# Nanobody design against bacterial SsrA-binding protein

Target sequence: MVRKNNNNKATENRKARHLYNILETHEAGIALKGTEVKSLRAGKANLQDAYARVEKGELLLYNMHISPYEQGNMFNHEPKRERKLLMHKQEINRLMGQTQEKGLTLVPLKVYFKAGKAKVALAVAKGKQLHDKRRTLAEKDAKRQMERALKDQQYR

Starting nanobody, numbered sequentially: QVQLQESGGGLVQPGGSLRLSCAASGFTLSSGATYWVRQAPEKGLEWVSTIGRNENKKYYKDSVKGRFTVSRDNAKNTLYLQMNSLKPEDAAQYYCAKEVYEYSSDYFYGEVKDYRGQGTQVTVSS

Structure prediction before any mutation:
């Protein structure tokens, strides 16, 4: 019998691989409400626009969406409420210093369960260079126009 | 003892205004996010507005944007909701709430509990 992975991935930020160069990855805890844990286990979360910042010595996660838990009559959560990530204070201070550098940001890559507790893989990331994207688009457009012109000449 | 006490509800005509207050004792409201929820008859609790630890970070349900303003007076430990241009669909019992964090000693795990008051009634009569 093949044993399943000990880490039970709940959601992944696939957008991050297209937008950022990943410099470092850290594991953080995340403080959640009971209804959020239930929804997260059901896969009803989205990290696409999520990011983290160090504010007043705390590591906060923004724009993570966790859908309301539909069963029961318990008090539910606001889906995009700000959430606190859990790391040792020394590590949080290091992240604060790193994000003061130009272009660095903190991006959640995935949320998973480890020993029954929710964890976040948090990346220190740098946005991909804008001039590289612009130059690549211009080269692609120029190549496309050249190929179209040659094709038109061929049909004459 | 931790306590939240809402006040400022009442009867208002459509288009009118009310300012709700939520006084806290036993908590420091600025230590975490605070928010307003409401409950109309035959409906569940509905999130209305949140103000973050940074009081400049304010969030609103789409149906109340531009009409409601959340604020917090940290010196008075009081949360406010200014409600303008009130509609019949805004009639509800309004509750303020505070997120409270409970951590494991090794910081790898934490829970969030909500504390809320008893509410204050807003009625909008035609």
């Amino acid at each position: 019998m093949v044993r399943k992975n000990n880490n039970n991935k709940a959601t992944e930020n696939r957008k991050a691989r297209h937008l950022y160069n990943i410099l470092e990855t850290h594991e953080a805890g995340i403080a959640l409400k009971g209804t959020e844990v239930k929804s997260l286990r059901a896969g009803k979360a989205n990290l696409q626009d999520a990011y983290a910042r160090v504010e007043k010595g705390e590591l906060l996660l923004y724009n993570m969406h966790i859908s309301p838990y539909e069963q029961g009559n318990m008090f539910n959560h606001e889906p995009k409420r700000e959430r606190k990530l859990l790391m040792h204070k020394q590590e949080i201070n290091r992240l604060m210093g790193q994000t003061q550098e130009k272009g660095l940001t903190l991006v959640p890559l995935k949320v998973y369960f480890k020993a029954g507790k929710a964890k976040v893989a948090l990346a220190v990331a740098k946005g991909k260079q804008l001039h590289d994207k612009r130059r690549t688009l211009a080269e692609k457009d120029a190549k496309r126009q050249m190929e179209r012109a040659l094709k038109d000449q061929q049909y004459r | 003892q931790v306590q939240l006490q809402e006040s400022g509800g009442g009867l208002v005509q459509p288009g009118g205004s009310l300012r709700l207050s939520c006084a806290a004792s036993g908590f420091t409201l600025s230590s975490g996010a605070t928010y307003w929820v409401r409950q109309a008859p035959e409906k569940g609790l509905e999130w209305v507005s949140t103000i973050g630890r940074n009081e400049n970070k304010k969030y609103y349900k789409d149906s109340v944007k531009g009409r409601f303003t959340v604020s917090r007076d940290n010196a008075k430990n009081t949360l406010y909701l200014q409600m303008n241009s009130l509609k019949p669909e805004d009639a509800a019992q309004y509750y303020c709430a505070k997120e409270v964090y409970e951590y494991s000693s090794d910081y790898f795990y934490g829970e969030v509990k909500d504390y809320r008051g008893q509410g204050t009634q807003v009625t909008v009569s035609s």

Structures and the effects of each change are computed predictions, not measurements.

## Trial 1: Tyr59Leu/Glu99Asp/Tyr107Trp

Problem: How does the starting design respond to Tyr59Leu in CDR2 with Glu99Asp/Tyr107Trp in CDR3?

Solution: Predicted binding is far weaker, with no reliable pose. Both tyrosines had little target contact, whereas Glu99 formed salt bridges with target Lys33 and Arg81. The shorter aspartate may not reach them, though that change is not isolated.

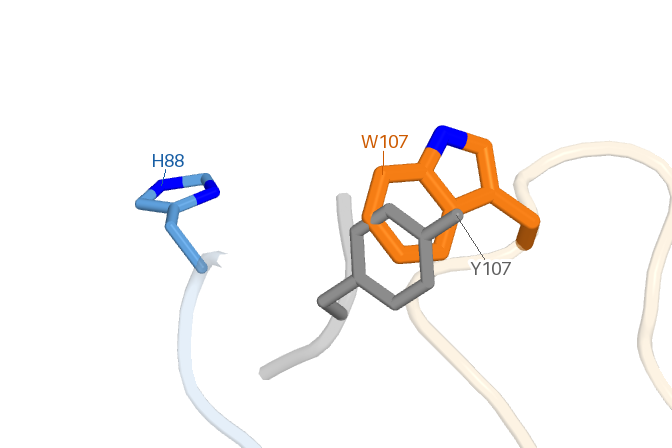
Tyr107Trp overlaid on the earlier pose near target His88, with the old side chain gray, the new orange and the target blue. Only one of the repeated predictions is pictured each time, with dashes for its possible hydrogen bonds; the text counts only contacts that most of the models share.

## Trial 2: Glu99Trp

Problem: What does Glu99Trp in CDR3 do alone?

Solution: It ranks far worse than the start, and the binder cannot be confidently placed. Bulky, neutral tryptophan probably cannot replace an acid pairing with target Lys33 and Arg81.

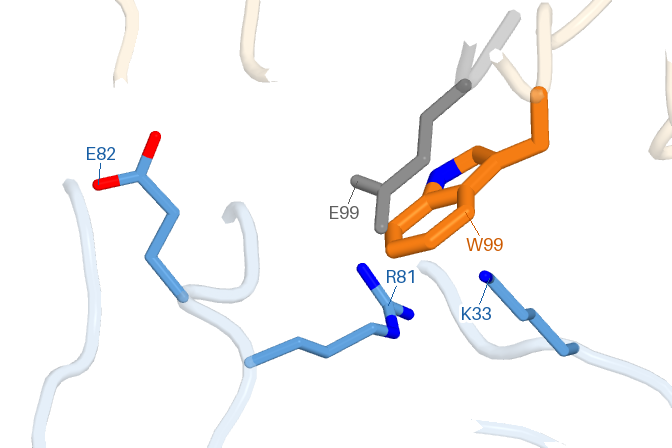
Glu99Trp overlaid on the earlier pose, with target Lys33, Arg81 and Glu82.

## Trial 3: Gly52Ile/Tyr107Arg

Problem: Does Gly52Ile in CDR2 with Tyr107Arg in CDR3 help or hurt?

Solution: The pair is expected to hurt. The positions still only graze target Glu82 and Leu86, respectively, which explains little. Elsewhere, binder Asp114 stops packing against target Lys33, a possible indirect cost.

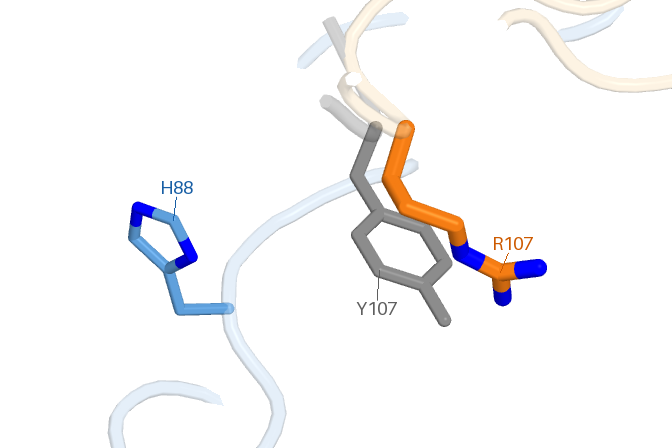
Tyr107Arg beside target His88.

## Trial 4: Ala33Asn

Problem: How does Ala33Asn in CDR1 fare?

Solution: Predicted binding is stronger, and this becomes the running best. Alanine hardly reached target Glu82. The longer, polar asparagine hydrogen-bonds to that residue's backbone, which plausibly explains the gain.

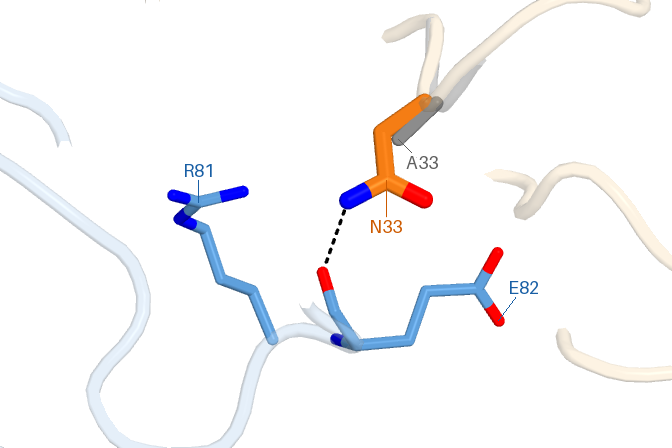
Ala33Asn near target Arg81 and Glu82, with the earlier binder overlaid on the variant's pose.

## Trial 5: Asn54Ser/Phe108Tyr

Problem: What follows from Asn54Ser in CDR2 with Phe108Tyr in CDR3?

Solution: The ranking is essentially unchanged, so the running best stays. Position 54 loses only a marginal contact with target Glu55. Tyr108 gives up phenylalanine's packing against target Met87 and His88 but keeps the backbone hydrogen bond to Lys119.

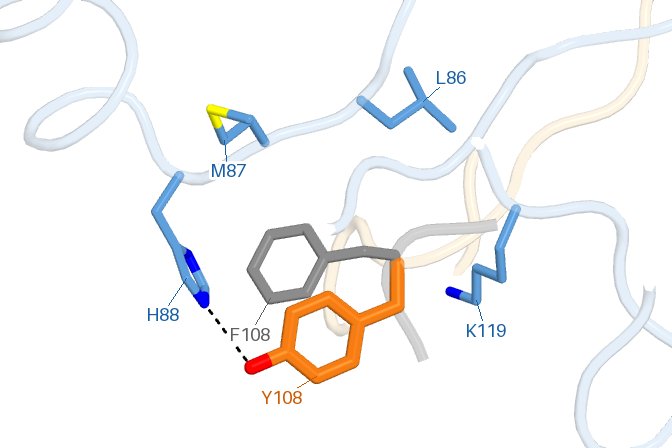
Phe108Tyr among target Leu86, Met87, His88 and Lys119.

## Trial 6: Asp114Gly

Problem: What is the effect of Asp114Gly in CDR3?

Solution: The variant is a far poorer predicted binder, without a dependable pose. Glycine removes the salt bridge to target Lys33 and may also loosen the loop.

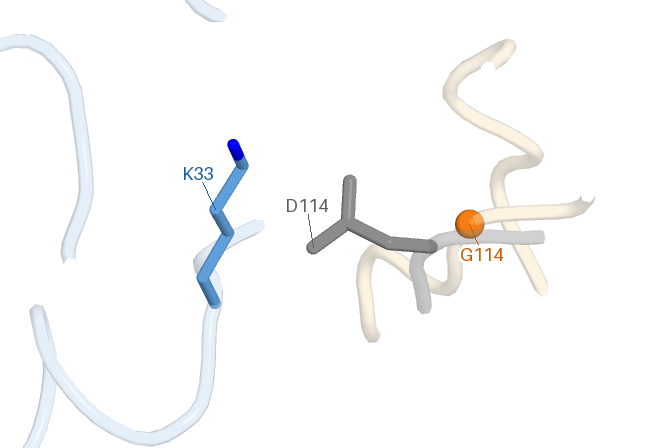
Asp114Gly beside target Lys33.

## Trial 7: Asn33Gln/Lys57Ile/Gly110Ala

Problem: Where does Asn33Gln/Lys57Ile/Gly110Ala, one change per CDR, rank?

Solution: It ranks about level with the running best and is not kept. Gln33 preserves the hydrogen bond to target Glu82 and adds packing there, while Ala110 gains packing against target Ala31. Ile57 loses lysine's contact with target Tyr62, so gains and losses may cancel.

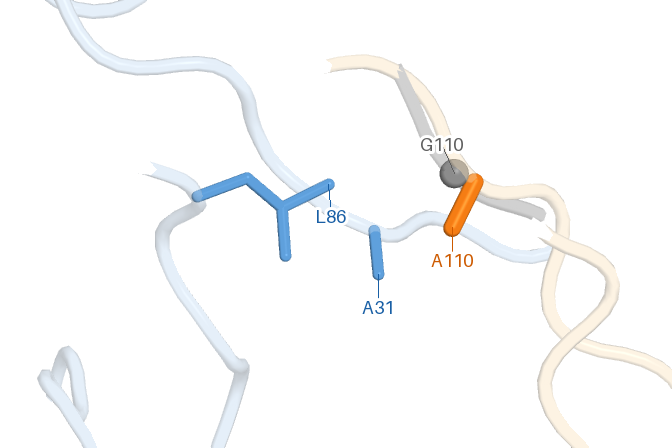
Gly110Ala near target Ala31 and Leu86.

## Trial 8: Phe108Ile/Gly110Ala

Problem: What happens with Phe108Ile/Gly110Ala, both in CDR3?

Solution: The pair ranks better and is carried forward. The contacts do not explain why: position 108 loses its packing against target Met87 and His88, and the backbone hydrogen bonds to target Lys119 and Leu32 give way to light contact.

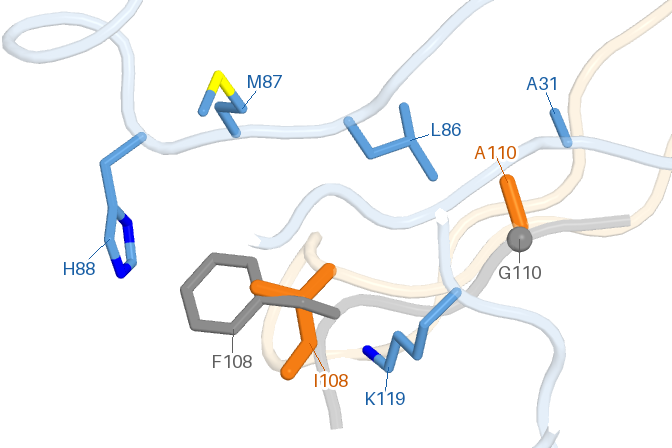
Phe108Ile/Gly110Ala with target Ala31, Leu86, Met87, His88 and Lys119.

## Trial 9: Tyr103Arg

Problem: How does Tyr103Arg in CDR3 compare with the running best?

Solution: Predicted binding is much weaker. Tyrosine hydrogen-bonded to target Lys84 and rested against Leu86, while arginine holds no lasting contact. The lysine may repel its positive charge.

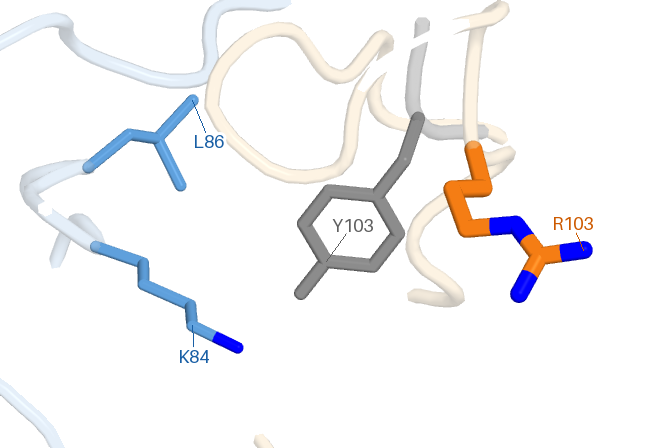
Tyr103Arg near target Lys84 and Leu86.

## Trial 10: Arg53Tyr/Lys57Thr/Val112Pro

Problem: What comes of Arg53Tyr/Lys57Thr in CDR2 with Val112Pro in CDR3?

Solution: The design ranks far worse, and its pose shifts. Tyr53 gains packing but loses arginine's salt bridge to target Glu58, and position 57 trades target Tyr62 for Glu82. Pro112, lacking an amide hydrogen, loses the backbone hydrogen bond with target Leu32. Any of these could contribute.

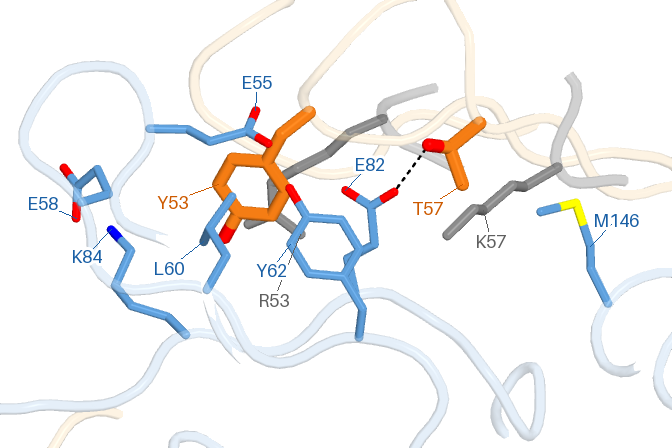
Arg53Tyr/Lys57Thr with target residues including Glu58, Leu60, Tyr62, Glu82 and Lys84.

## Trial 11: Ala110Pro

Problem: Does Ala110Pro in CDR3 help or hurt?

Solution: It is expected to hurt badly. Proline packs against target Leu86, which alanine only brushed, but binder Tyr103 loses its own packing there. The rigid ring may distort the loop.

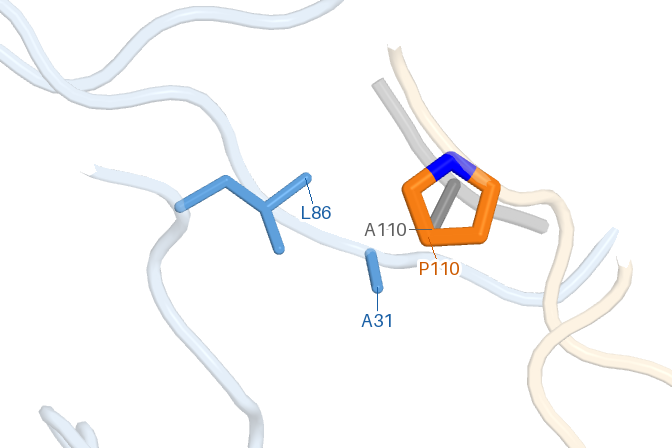
Ala110Pro near target Ala31 and Leu86.

## Trial 12: Asn33Ile/Ile108Phe/Ala110Gly

Problem: How does Asn33Ile in CDR1 fare with the CDR3 reversions Ile108Phe/Ala110Gly?

Solution: This is a poorer predicted binder. Ile33 lies against target Glu82 without asparagine's hydrogen bond. Phe108 regains contacts with target His88 and Lys119, yet undoing the pair from trial 8 probably adds to the loss.

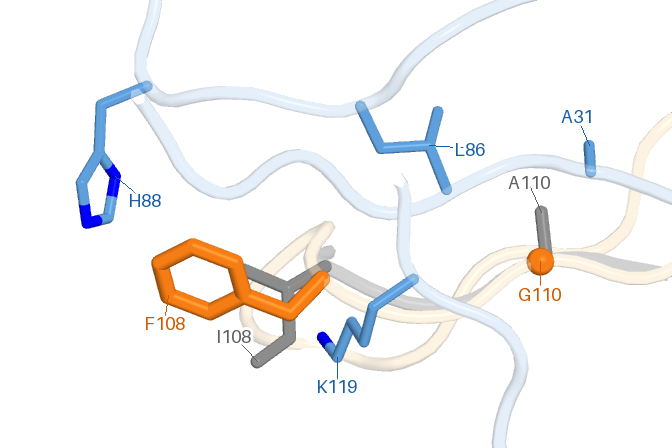
Ile108Phe/Ala110Gly with target Ala31, Leu86, His88 and Lys119.

## Trial 13: Gly32Ala/Thr50Asn/Tyr107Pro

Problem: What does Gly32Ala/Thr50Asn/Tyr107Pro, one change per CDR, do?

Solution: Predicted binding is stronger, and all three join the running best. Pro107 packs against target His88, whereas tyrosine only skimmed Leu86. Ala32 makes no stable contact, and Asn50 loses threonine's hydrogen bond to target Glu78. Binder Tyr35, Trp47 and Arg53 gain contacts with target Lys33, Pro79 and Glu82, respectively, while binder Asn33 loses its hydrogen bond. The interface seems to resettle, and no single change can be credited.

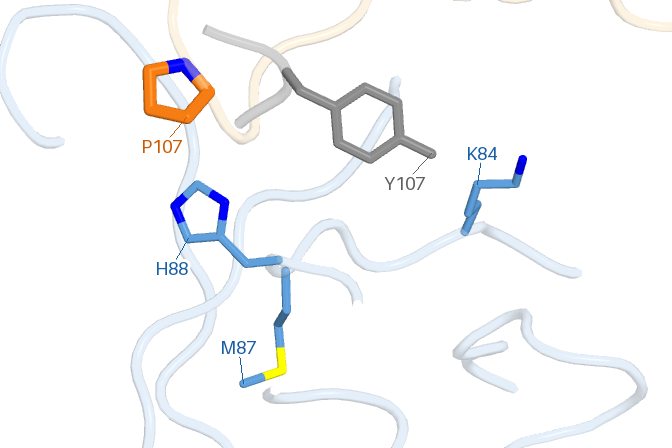
Tyr107Pro with target Lys84, Met87 and His88.

## Trial 14: Lys57Ile/Ile108Asn/Ala110Gly

Problem: Where does Lys57Ile in CDR2 with Ile108Asn/Ala110Gly in CDR3 rank?

Solution: It ranks worse. Ile57 still meets target Tyr62 but loses the hydrogen bond to Tyr51. Polar Asn108 gives up the packing that isoleucine now makes against target Leu86 and Met87. Either loss could matter, while position 110 keeps its faint contacts.

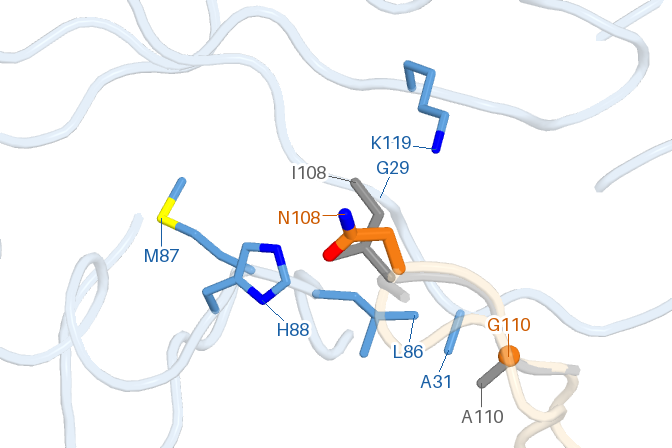
Ile108Asn/Ala110Gly with target residues including Ala31, Leu86, Met87 and His88.

## Trial 15: Asn33Glu/Ala110Ser

Problem: What results from Asn33Glu in CDR1 with Ala110Ser in CDR3?

Solution: Predicted binding is far weaker. Glu33 gains a salt bridge to target Arg81 but puts negative charge beside Glu82, where neutral asparagine sat. Ser110 retains only a light touch on target Leu86, and packing against target Pro79 and Met87 is lost elsewhere. Charge repulsion and serine's polarity may both contribute.

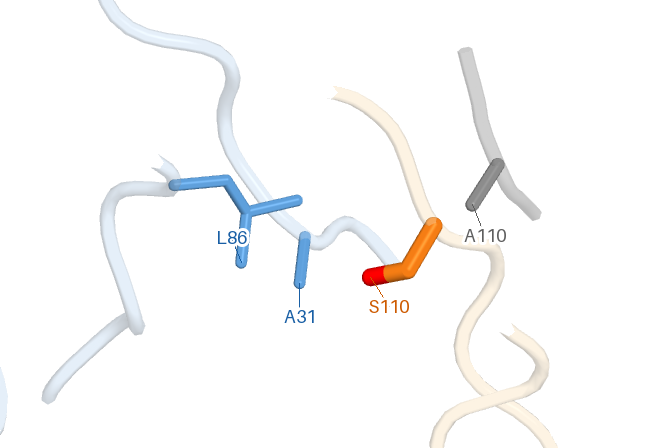
Ala110Ser near target Ala31 and Leu86.

## The overall best

The design from trial 13 carries Gly32Ala/Ala33Asn/Thr50Asn/Tyr107Pro/Phe108Ile/Gly110Ala. It ranks far better than the start, with a confidently predicted interface.

Final sequence: QVQLQESGGGLVQPGGSLRLSCAASGFTLSSANTYWVRQAPEKGLEWVSNIGRNENKKYYKDSVKGRFTVSRDNAKNTLYLQMNSLKPEDAAQYYCAKEVYEYSSDPIYAEVKDYRGQGTQVTVSS

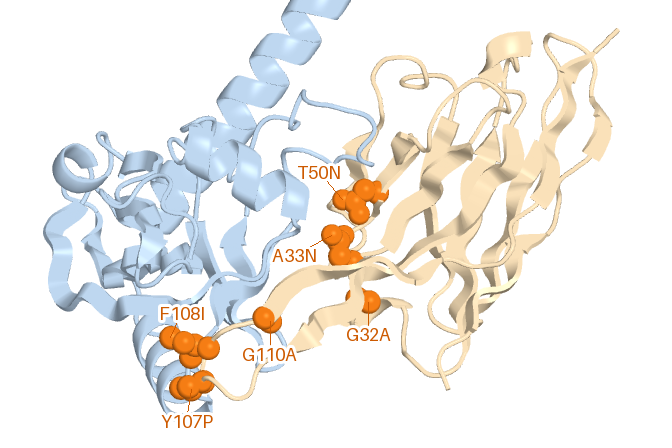
The final complex, with the target pale blue, the binder pale orange and changed side chains as orange spheres.

## What this target wants

The predictions favor acids at binder positions 99 and 114, where both pair with target Lys33 and Glu99 also reaches Arg81. They also favor Tyr103 hydrogen-bonding to target Lys84. A single change at each of these positions is very costly.

The best model also has binder Tyr35, Val37 and Leu45 around target Phe75, though these are never varied. Binder Arg53 pairs with target Glu58 and Glu82, Lys57 meets target Tyr51 and Tyr62, and Val112 bonds backbone to backbone with target Leu32.

A neutral amide is favored at binder position 33, beside target Glu82. Nonpolar Pro107, Ile108 and Ala110 appear to suit the target stretch from Leu86 to His88, although each arrives with other changes.

The predictions argue against removing either acid, arginine at 103 and proline at 110. Less certainly, because the evidence comes from combined changes, they disfavor an acid at 33, a shorter acid at 99, asparagine at 108 and proline at 112.